The binder covers a patch of helices and loops on a thioredoxin domain-containing protein from Flavobacteriaceae, where exposed tyrosines lie among acidic and basic side chains. Nothing here has been made or tested: all structures and binding effects are predictions.

Target sequence: MINKVLLLFLGFSLISGEVSDKEVSIENKNSVEILLGEFTQADLEKAPHSRWFTPAYENYKPKKEALKTIKKNIHDYEILMFMGTWCGDSRYEVPKFFKLLDEVNFDRKNLKNIAVNRAKKAPGDLDKEYKIHRVPTIIFMKDGKEVNRFVEYSIESLEEDIAKIVKGKKYTDPYSK

Starting minibinder, 63 residues: QSPLFDRLEPRDRSAFAAAGLAGLRERLELLSSGPDDGDLTDAEREENRRRREIVDRILAASQ

Co-folded model of the target and the binder:
Amino acid sequence: MINKVLLLFLGFSLISGEVSDKEVSIENKNSVEILLGEFTQADLEKAPHSRWFTPAYENYKPKKEALKTIKKNIHDYEILMFMGTWCGDSRYEVPKFFKLLDEVNFDRKNLKNIAVNRAKKAPGDLDKEYKIHRVPTIIFMKDGKEVNRFVEYSIESLEEDIAKIVKGKKYTDPYSK
Amino acid sequence: QSPLFDRLEPRDRSAFAAAGLAGLRERLELLSSGPDDGDLTDAEREENRRRREIVDRILAASQ
């Protein structure tokens, strides 16, 4: 029996800007701490996710030259990010990515974030649509077309990889050939 | 330099390249995600254990 002491769950929907997630509870299903579906940075800034989000965000010091390049070029892009709050690689990279966006004042109307389950499935088969096999995956789009993507881990560093992508330079993620 | 560094998985080696031993330590701490492995296969859980073991040995040897 699932009882929401604080609430349950986990439905999710494709509703814009809204996260349908499970509330933390004590019971025999314990996926209640996983975000599913569309979310915002604020959802990671509160418990339980703030325990890993806040230190990684606060401690990250992006290289200044890369940050300057990102600030100059990123504003023409729409960005779609897939991640898992359960995923160590997502917990490592995603807070840093949000810090980059804060530092350059990226317009969050042009950002969509999708949290996936542990099988890397997204609501509405969005994982199939965008060919998501690993998380985090950050897709950079211009004029409705994918320009490039960051996949799972950096070649140089997060900020240097993103700088190459948004500058329009040749960039190949670790899994693409 | 140690043969252990050659055993790092590419993504863990990437954290070292980006942020040195502090990057390895940070990634190691984030590798475990609590009561969260219901969707992971046994192979994926074993991979995470091996990654953790290698990073732990590097950090210990760096003292």

The binder's second helix lies against target Tyr153 and its third against target Tyr92, while three of its arginines converge on target Asp89. Each step mutates the reference, the best design so far, and only an improvement replaces it.

Step 1 changes leucine 30 to alanine in the third helix, where the leucine rests against target Arg91 and Tyr92. Against the reference, the variant wins on predicted affinity and is carried forward. Alanine keeps both contacts as the binder shifts: the backbone of binder Asp39 gains a hydrogen bond to target Arg118, binder Leu40 meets target Trp86, and binder Arg27 loses its salt bridge to target Glu93. The smaller side chain probably lets the binder settle more favorably.

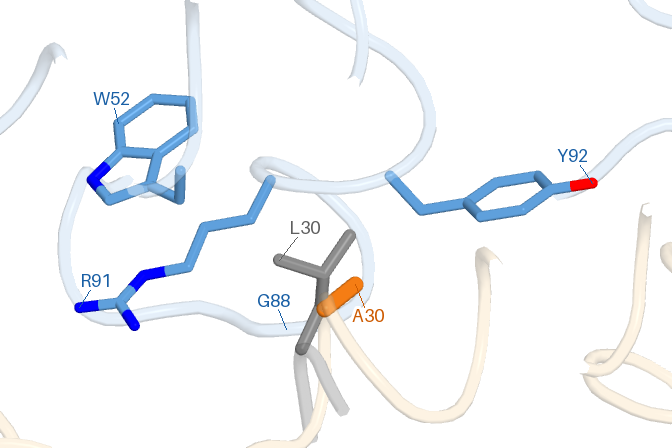
Leucine 30 (gray) to alanine (orange), with target Trp52, Gly88, Arg91 and Tyr92 in blue. Only one of the repeated predictions is pictured each time, with dashes for its possible hydrogen bonds; the discussion ignores those that don't recur across predictions.

Step 2 changes glycine 23 to valine, where the third helix grazes target Tyr92. The mutation seems to hurt predicted binding badly. No reliable bound arrangement emerges, perhaps because a branched side chain needs more room than glycine leaves.

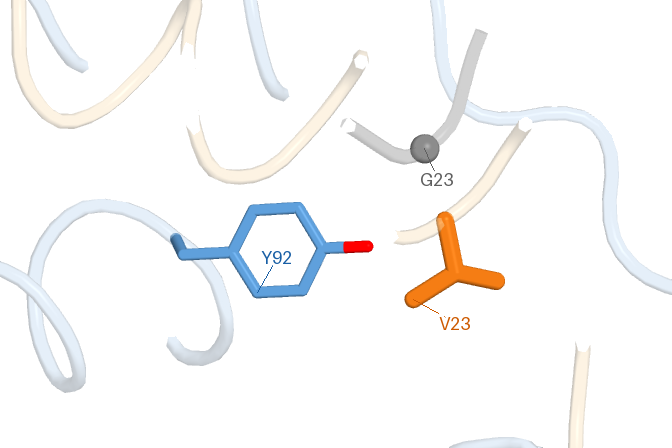
Glycine 23 to valine, beside target Tyr92.

Step 3 combines proline 10 to methionine with arginine 27 to methionine. The proline lies on target Tyr153, while the arginine pairs with target Asp89 and leans on Tyr92. According to the model, the pair likely diminishes binding greatly. The binder has no dependable placement, and this step cannot assign blame to either mutation.

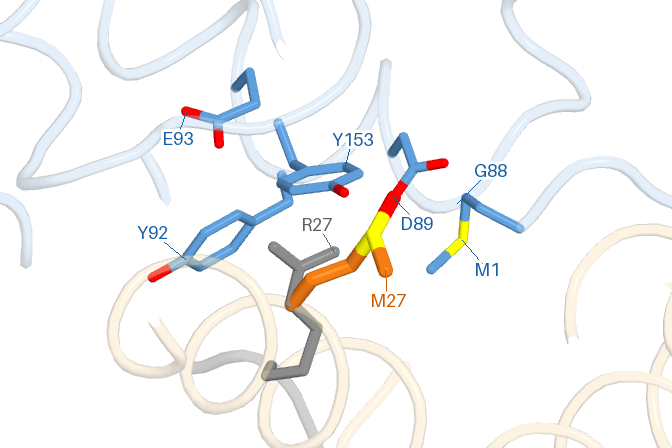
Arginine 27 to methionine, near target Asp89, Tyr92 and Glu93.

Step 4 changes arginine 27 to proline, again replacing the partner of target Asp89 and Tyr92. Predicted binding strength seems far lower than for the reference. No convincing complex forms. Proline lacks the backbone hydrogen that a helix uses for bonding, so it may distort the third helix.

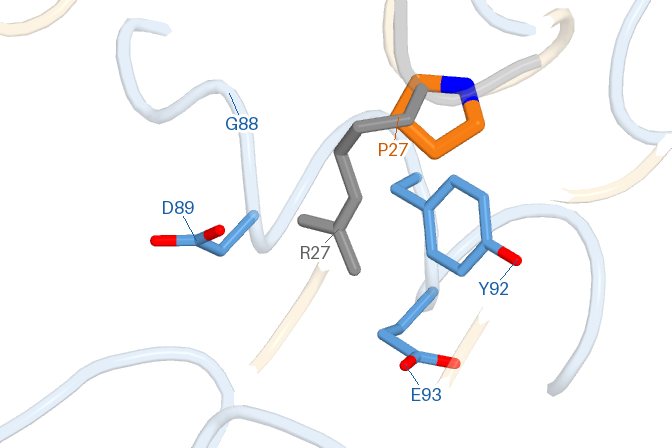
Arginine 27 to proline, overlaid on the earlier pose near target Asp89 and Tyr92.

Step 5 changes proline 10 to glutamate, at the second helix's contact with target Tyr153. With glutamate in place, modelled binding is much weaker than for the reference. The binder's position becomes uncertain. A flexible, charged side chain is plausibly a poor substitute for a compact nonpolar ring against tyrosine.

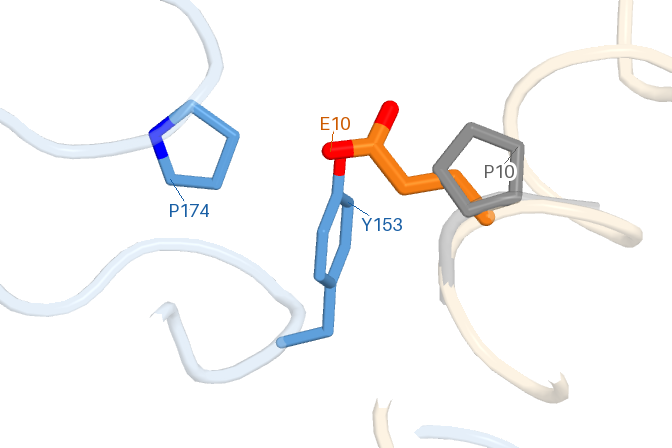
Proline 10 to glutamate, overlaid on the earlier pose beside target Tyr153 and Pro174.

Step 6 changes alanine 30 to phenylalanine, where the binder meets target Arg91 and Tyr92. The model estimates that this sharply diminishes binding. It finds no trustworthy placement. Together with the earlier gain from shortening leucine, this suggests that space here is tight.

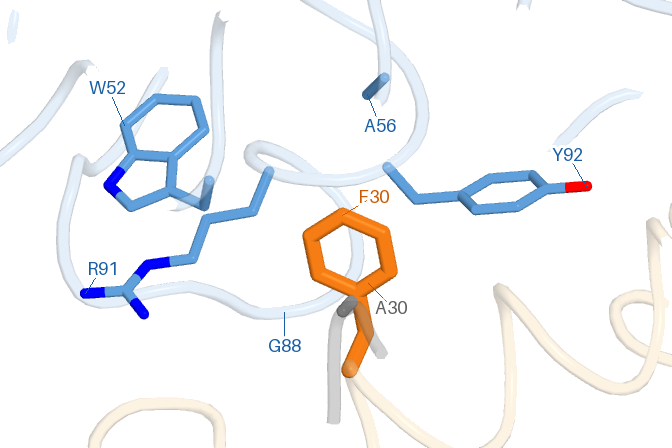
Alanine 30 to phenylalanine, among target Trp52, Ala56, Arg91 and Tyr92.

Step 7 changes the binder's arginine 51 to serine, in the fourth helix, where the arginine forms a salt bridge with target Asp89. Against the reference, the variant loses heavily on predicted affinity. Its contacts cannot be assigned, but serine is uncharged and probably too short to reach the aspartate.

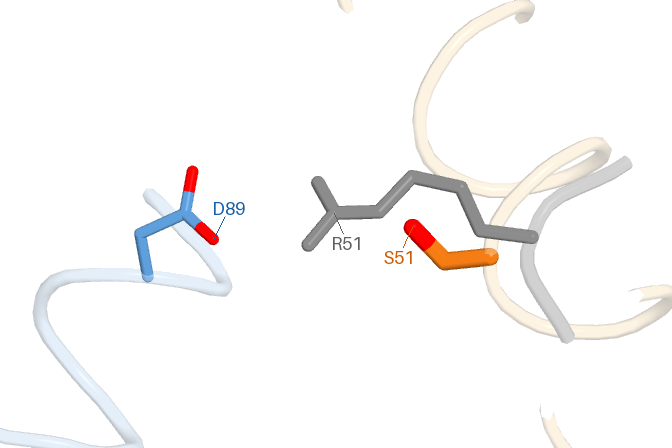
Binder arginine 51 to serine, overlaid on the earlier pose with target Asp89.

Step 8 changes arginine 11 to asparagine. From the second helix, this arginine bridges target Asp89 and Glu152 and lies against Tyr153. The mutation seems to hurt modelled binding severely. No clear binding mode remains, presumably because a short, neutral amide cannot span two carboxylates.

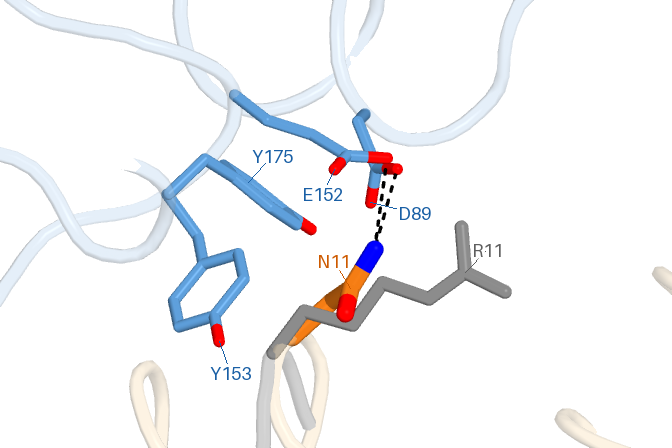
Arginine 11 to asparagine, with target Asp89, Glu152 and Tyr153.

Step 9 changes the binder's arginine 51 to asparagine, returning to its salt bridge with target Asp89. From what the model says, this likely diminishes binding greatly. The complex is again unresolved. Two neutral polar replacements have now failed, suggesting a need for arginine's charge, its reach or both.

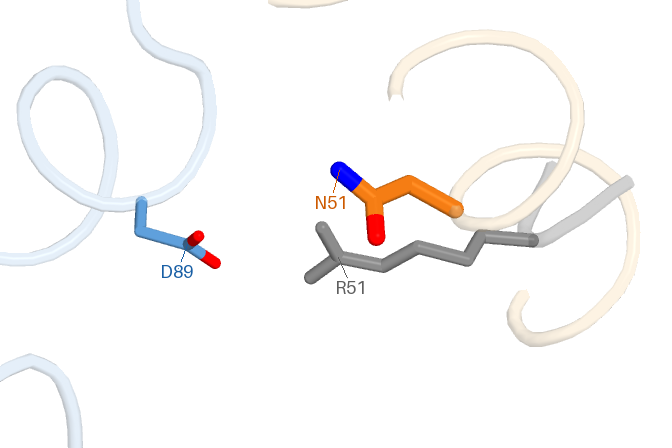
Binder arginine 51 to asparagine, overlaid on the earlier pose with target Asp89.

Step 10 changes serine 14 to lysine, where the second helix sits close against target Tyr153. Computed binding strength seems far below that of the reference. The binder cannot be placed reliably, and the long, charged lysine may simply not fit where serine does.

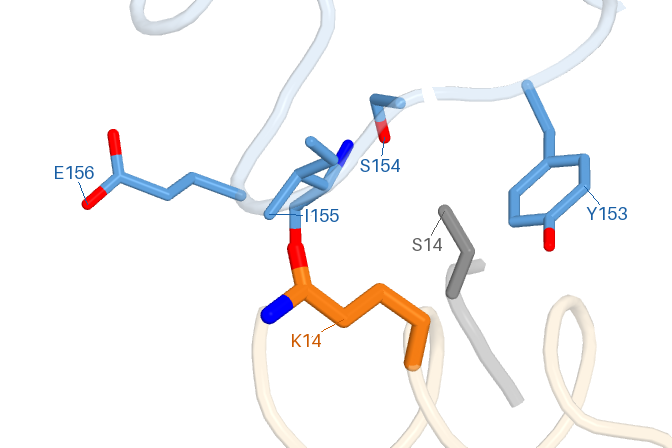
Serine 14 to lysine, beside target Tyr153, Ser154, Ile155 and Glu156.

Step 11 combines arginine 27 to methionine with aspartate 39 to alanine. The arginine touches target Asp89 and Tyr92, while the aspartate, in a loop, makes a backbone hydrogen bond to target Arg118. With both in place, predicted binding is much stronger than for the reference, and both are kept.

Methionine gives up the salt bridge but stays on Tyr92, and alanine preserves the backbone bond, which needs no particular side chain. Binder Glu26 trades a salt bridge with target Lys96 for a hydrogen bond to target Asn59. Methionine may suit the aromatic ring while easing the crowding of positive charge around target Asp89, although neither mutation can be credited alone. Its success here does point suspicion in step 3 toward the loss of binder Pro10.

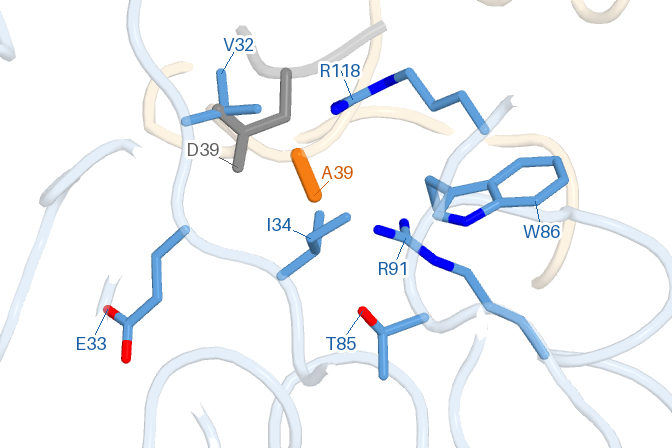
Aspartate 39 to alanine, with the old binder overlaid on the new pose near target Trp86 and Arg118.

Step 12 changes glutamate 44 to aspartate in the fourth helix, where the glutamate now forms a salt bridge with target Arg118. The model estimates that this diminishes binding. Aspartate holds no lasting contact with the target. Since the charge is unchanged, the likely cause is a side chain one carbon too short.

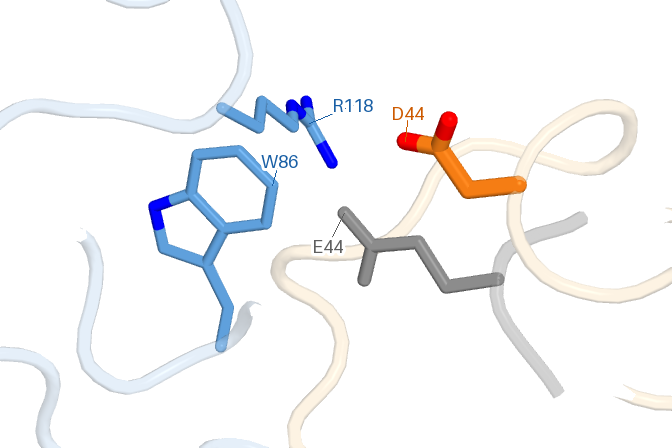
Glutamate 44 to aspartate, with target Trp86 and Arg118.

Step 13 changes the same partner of target Arg118, glutamate 44, to phenylalanine. Against the reference, the variant loses by a wide margin on predicted affinity. No credible complex is found. The ring cannot form the salt bridge, and its bulk may explain why it fares worse than aspartate.

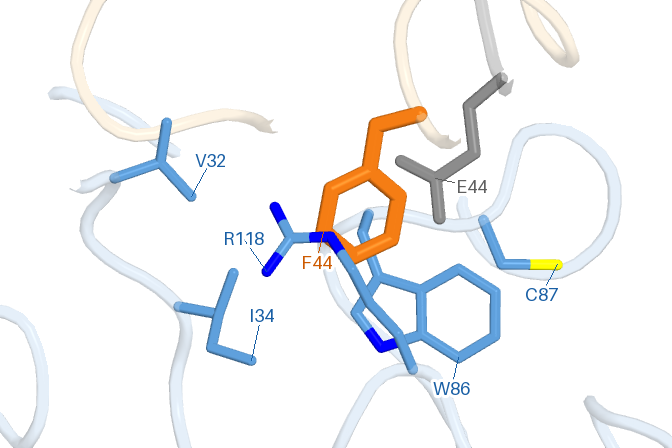
Glutamate 44 to phenylalanine, overlaid on the earlier pose near target Trp86 and Arg118.

Step 14 combines methionine 27 to phenylalanine with leucine 31 to glutamine. The methionine rests on target Tyr92, and the leucine, in a loop, brushes target Gly88. The pair seems to hurt predicted binding badly. The binder finds no settled position. A rigid ring might crowd Tyr92, or glutamine might disturb local nonpolar packing, but the effects cannot be separated.

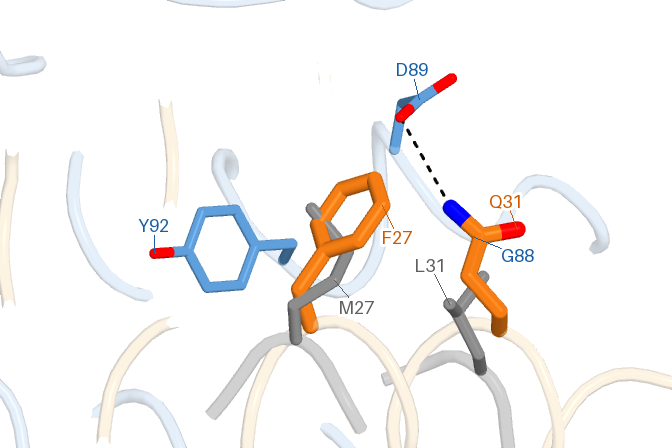
Methionine 27 to phenylalanine and leucine 31 to glutamine, with target Gly88, Asp89 and Tyr92.

Step 15 changes glycine 34 to aspartate, at a loop position that only skims the target's own Arg51. According to the model, this likely enhances binding, and the variant becomes the reference. The new carboxylate forms a salt bridge with that arginine, which probably accounts for the gain.

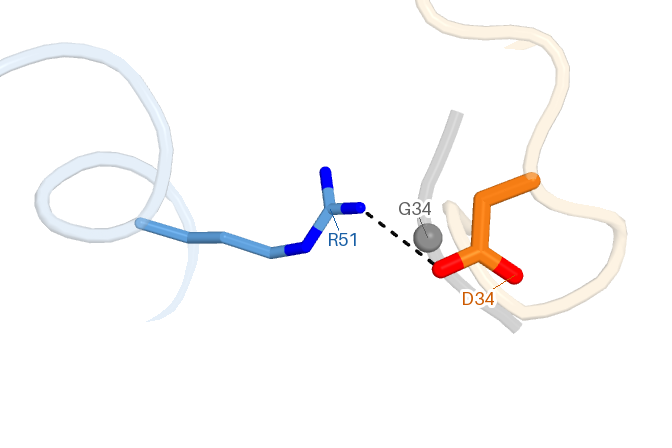
Glycine 34 to aspartate, beside target Arg51.

Step 16 combines methionine 27 to tyrosine with alanine 30 to asparagine. Both old residues touch target Tyr92, and the alanine also meets target Arg91. Predicted binding strength seems far lower than for the reference. Those contacts persist, and the new tyrosine adds a hydrogen bond to target Asp89, but binder Ala18 loses its backbone bond to target Lys63. The contacts hardly explain so large a drop, though added bulk may strain the fit.

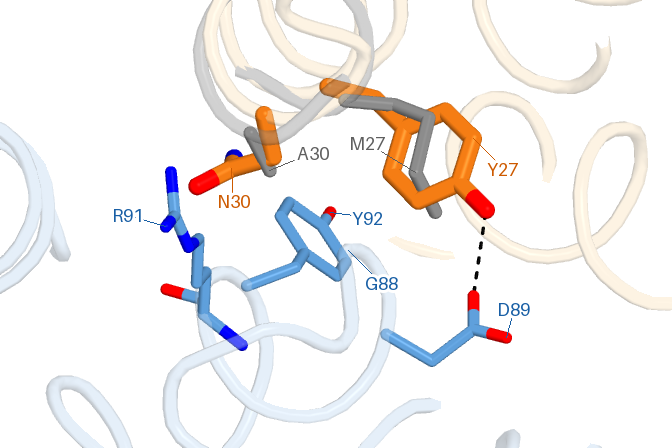
Methionine 27 to tyrosine and alanine 30 to asparagine, with target Asp89, Arg91 and Tyr92.

Step 17 changes aspartate 34 to threonine, replacing the partner of target Arg51. With threonine in place, modelled binding is much weaker than for the reference. Threonine only grazes target Trp86, Gly88 and Arg91. Binder Ser33 gains hydrogen bonding to target Arg91, and binder Pro35 meets target Val32. However, binder Asp37 loses its salt bridge to Arg91, and binder Ala18 and Glu26 lose contacts with target Lys63 and Asn59, respectively. The new interactions apparently cannot repay these losses.

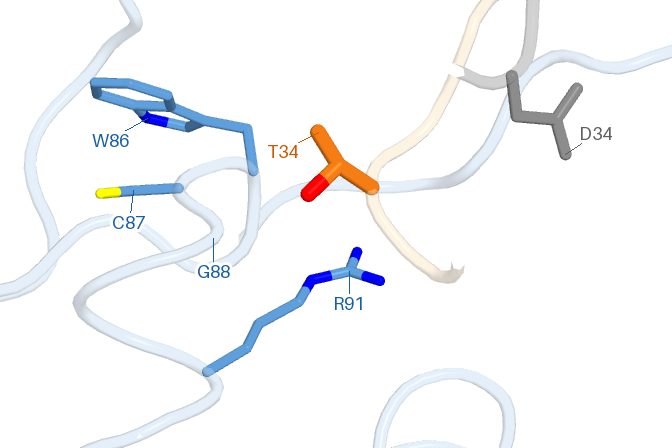
Aspartate 34 to threonine, with the old binder overlaid on the new pose near target Trp86, Gly88 and Arg91.

Step 18 changes aspartate 42 to glutamate, at a fourth-helix position with no stable target contact. The model estimates that binding is about unchanged, so the reference stands. Glutamate likewise finds no partner, and the loss of packing between binder Glu26 and target Asn59 appears to cost little.

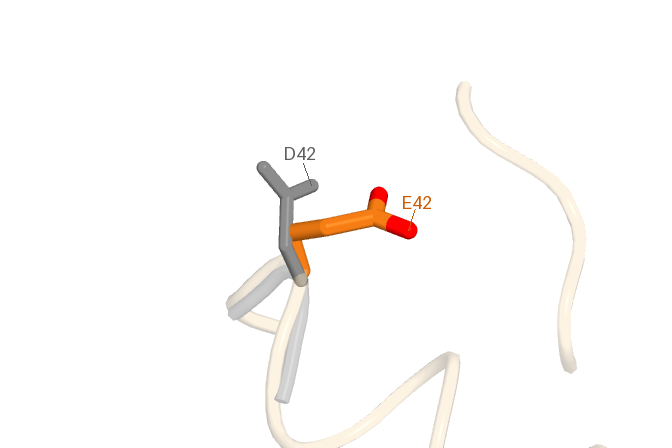
Aspartate 42 to glutamate, with no target residue near enough to draw.

The best design is the one from step 15, predicted to bind far better than the start. It carries leucine 30 to alanine, arginine 27 to methionine, aspartate 39 to alanine and glycine 34 to aspartate.

Final sequence: QSPLFDRLEPRDRSAFAAAGLAGLREMLEALSSDPDDGALTDAEREENRRRREIVDRILAASQ

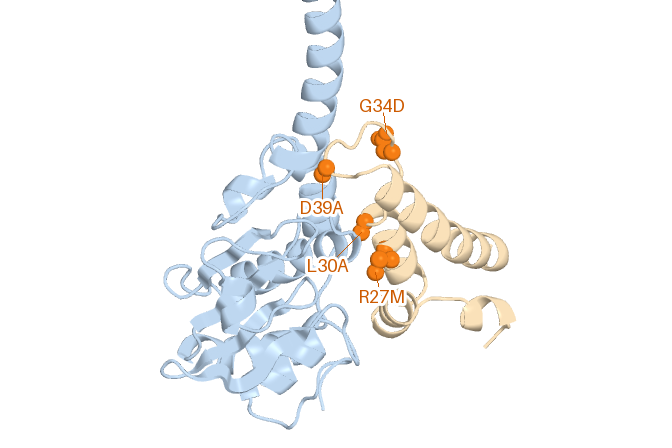
The final complex, with the target pale blue, the binder pale orange and the side chains that differ from the start as orange spheres.

The predictions favor a binder that answers this target's charges with side chains of sufficient reach. Binder Arg11 and Arg51 serve target Asp89, with Arg11 also reaching Glu152. Binder Asp34, Asp37 and Glu44 meet target Arg51, Arg91 and Arg118, respectively, and position 44 prefers the full length of glutamate. Position 39 bonds through its backbone, so alanine suffices.

Around the tyrosines, the predictions favor a close fit: binder Pro10 and Ser14 against target Tyr153, and small Gly23 and Ala30 with flexible Met27 by target Tyr92. They argue against adding bulk at these sites, placing proline within the third helix, or exchanging the charged residues at binder positions 11, 34, 44 and 51 for neutral ones.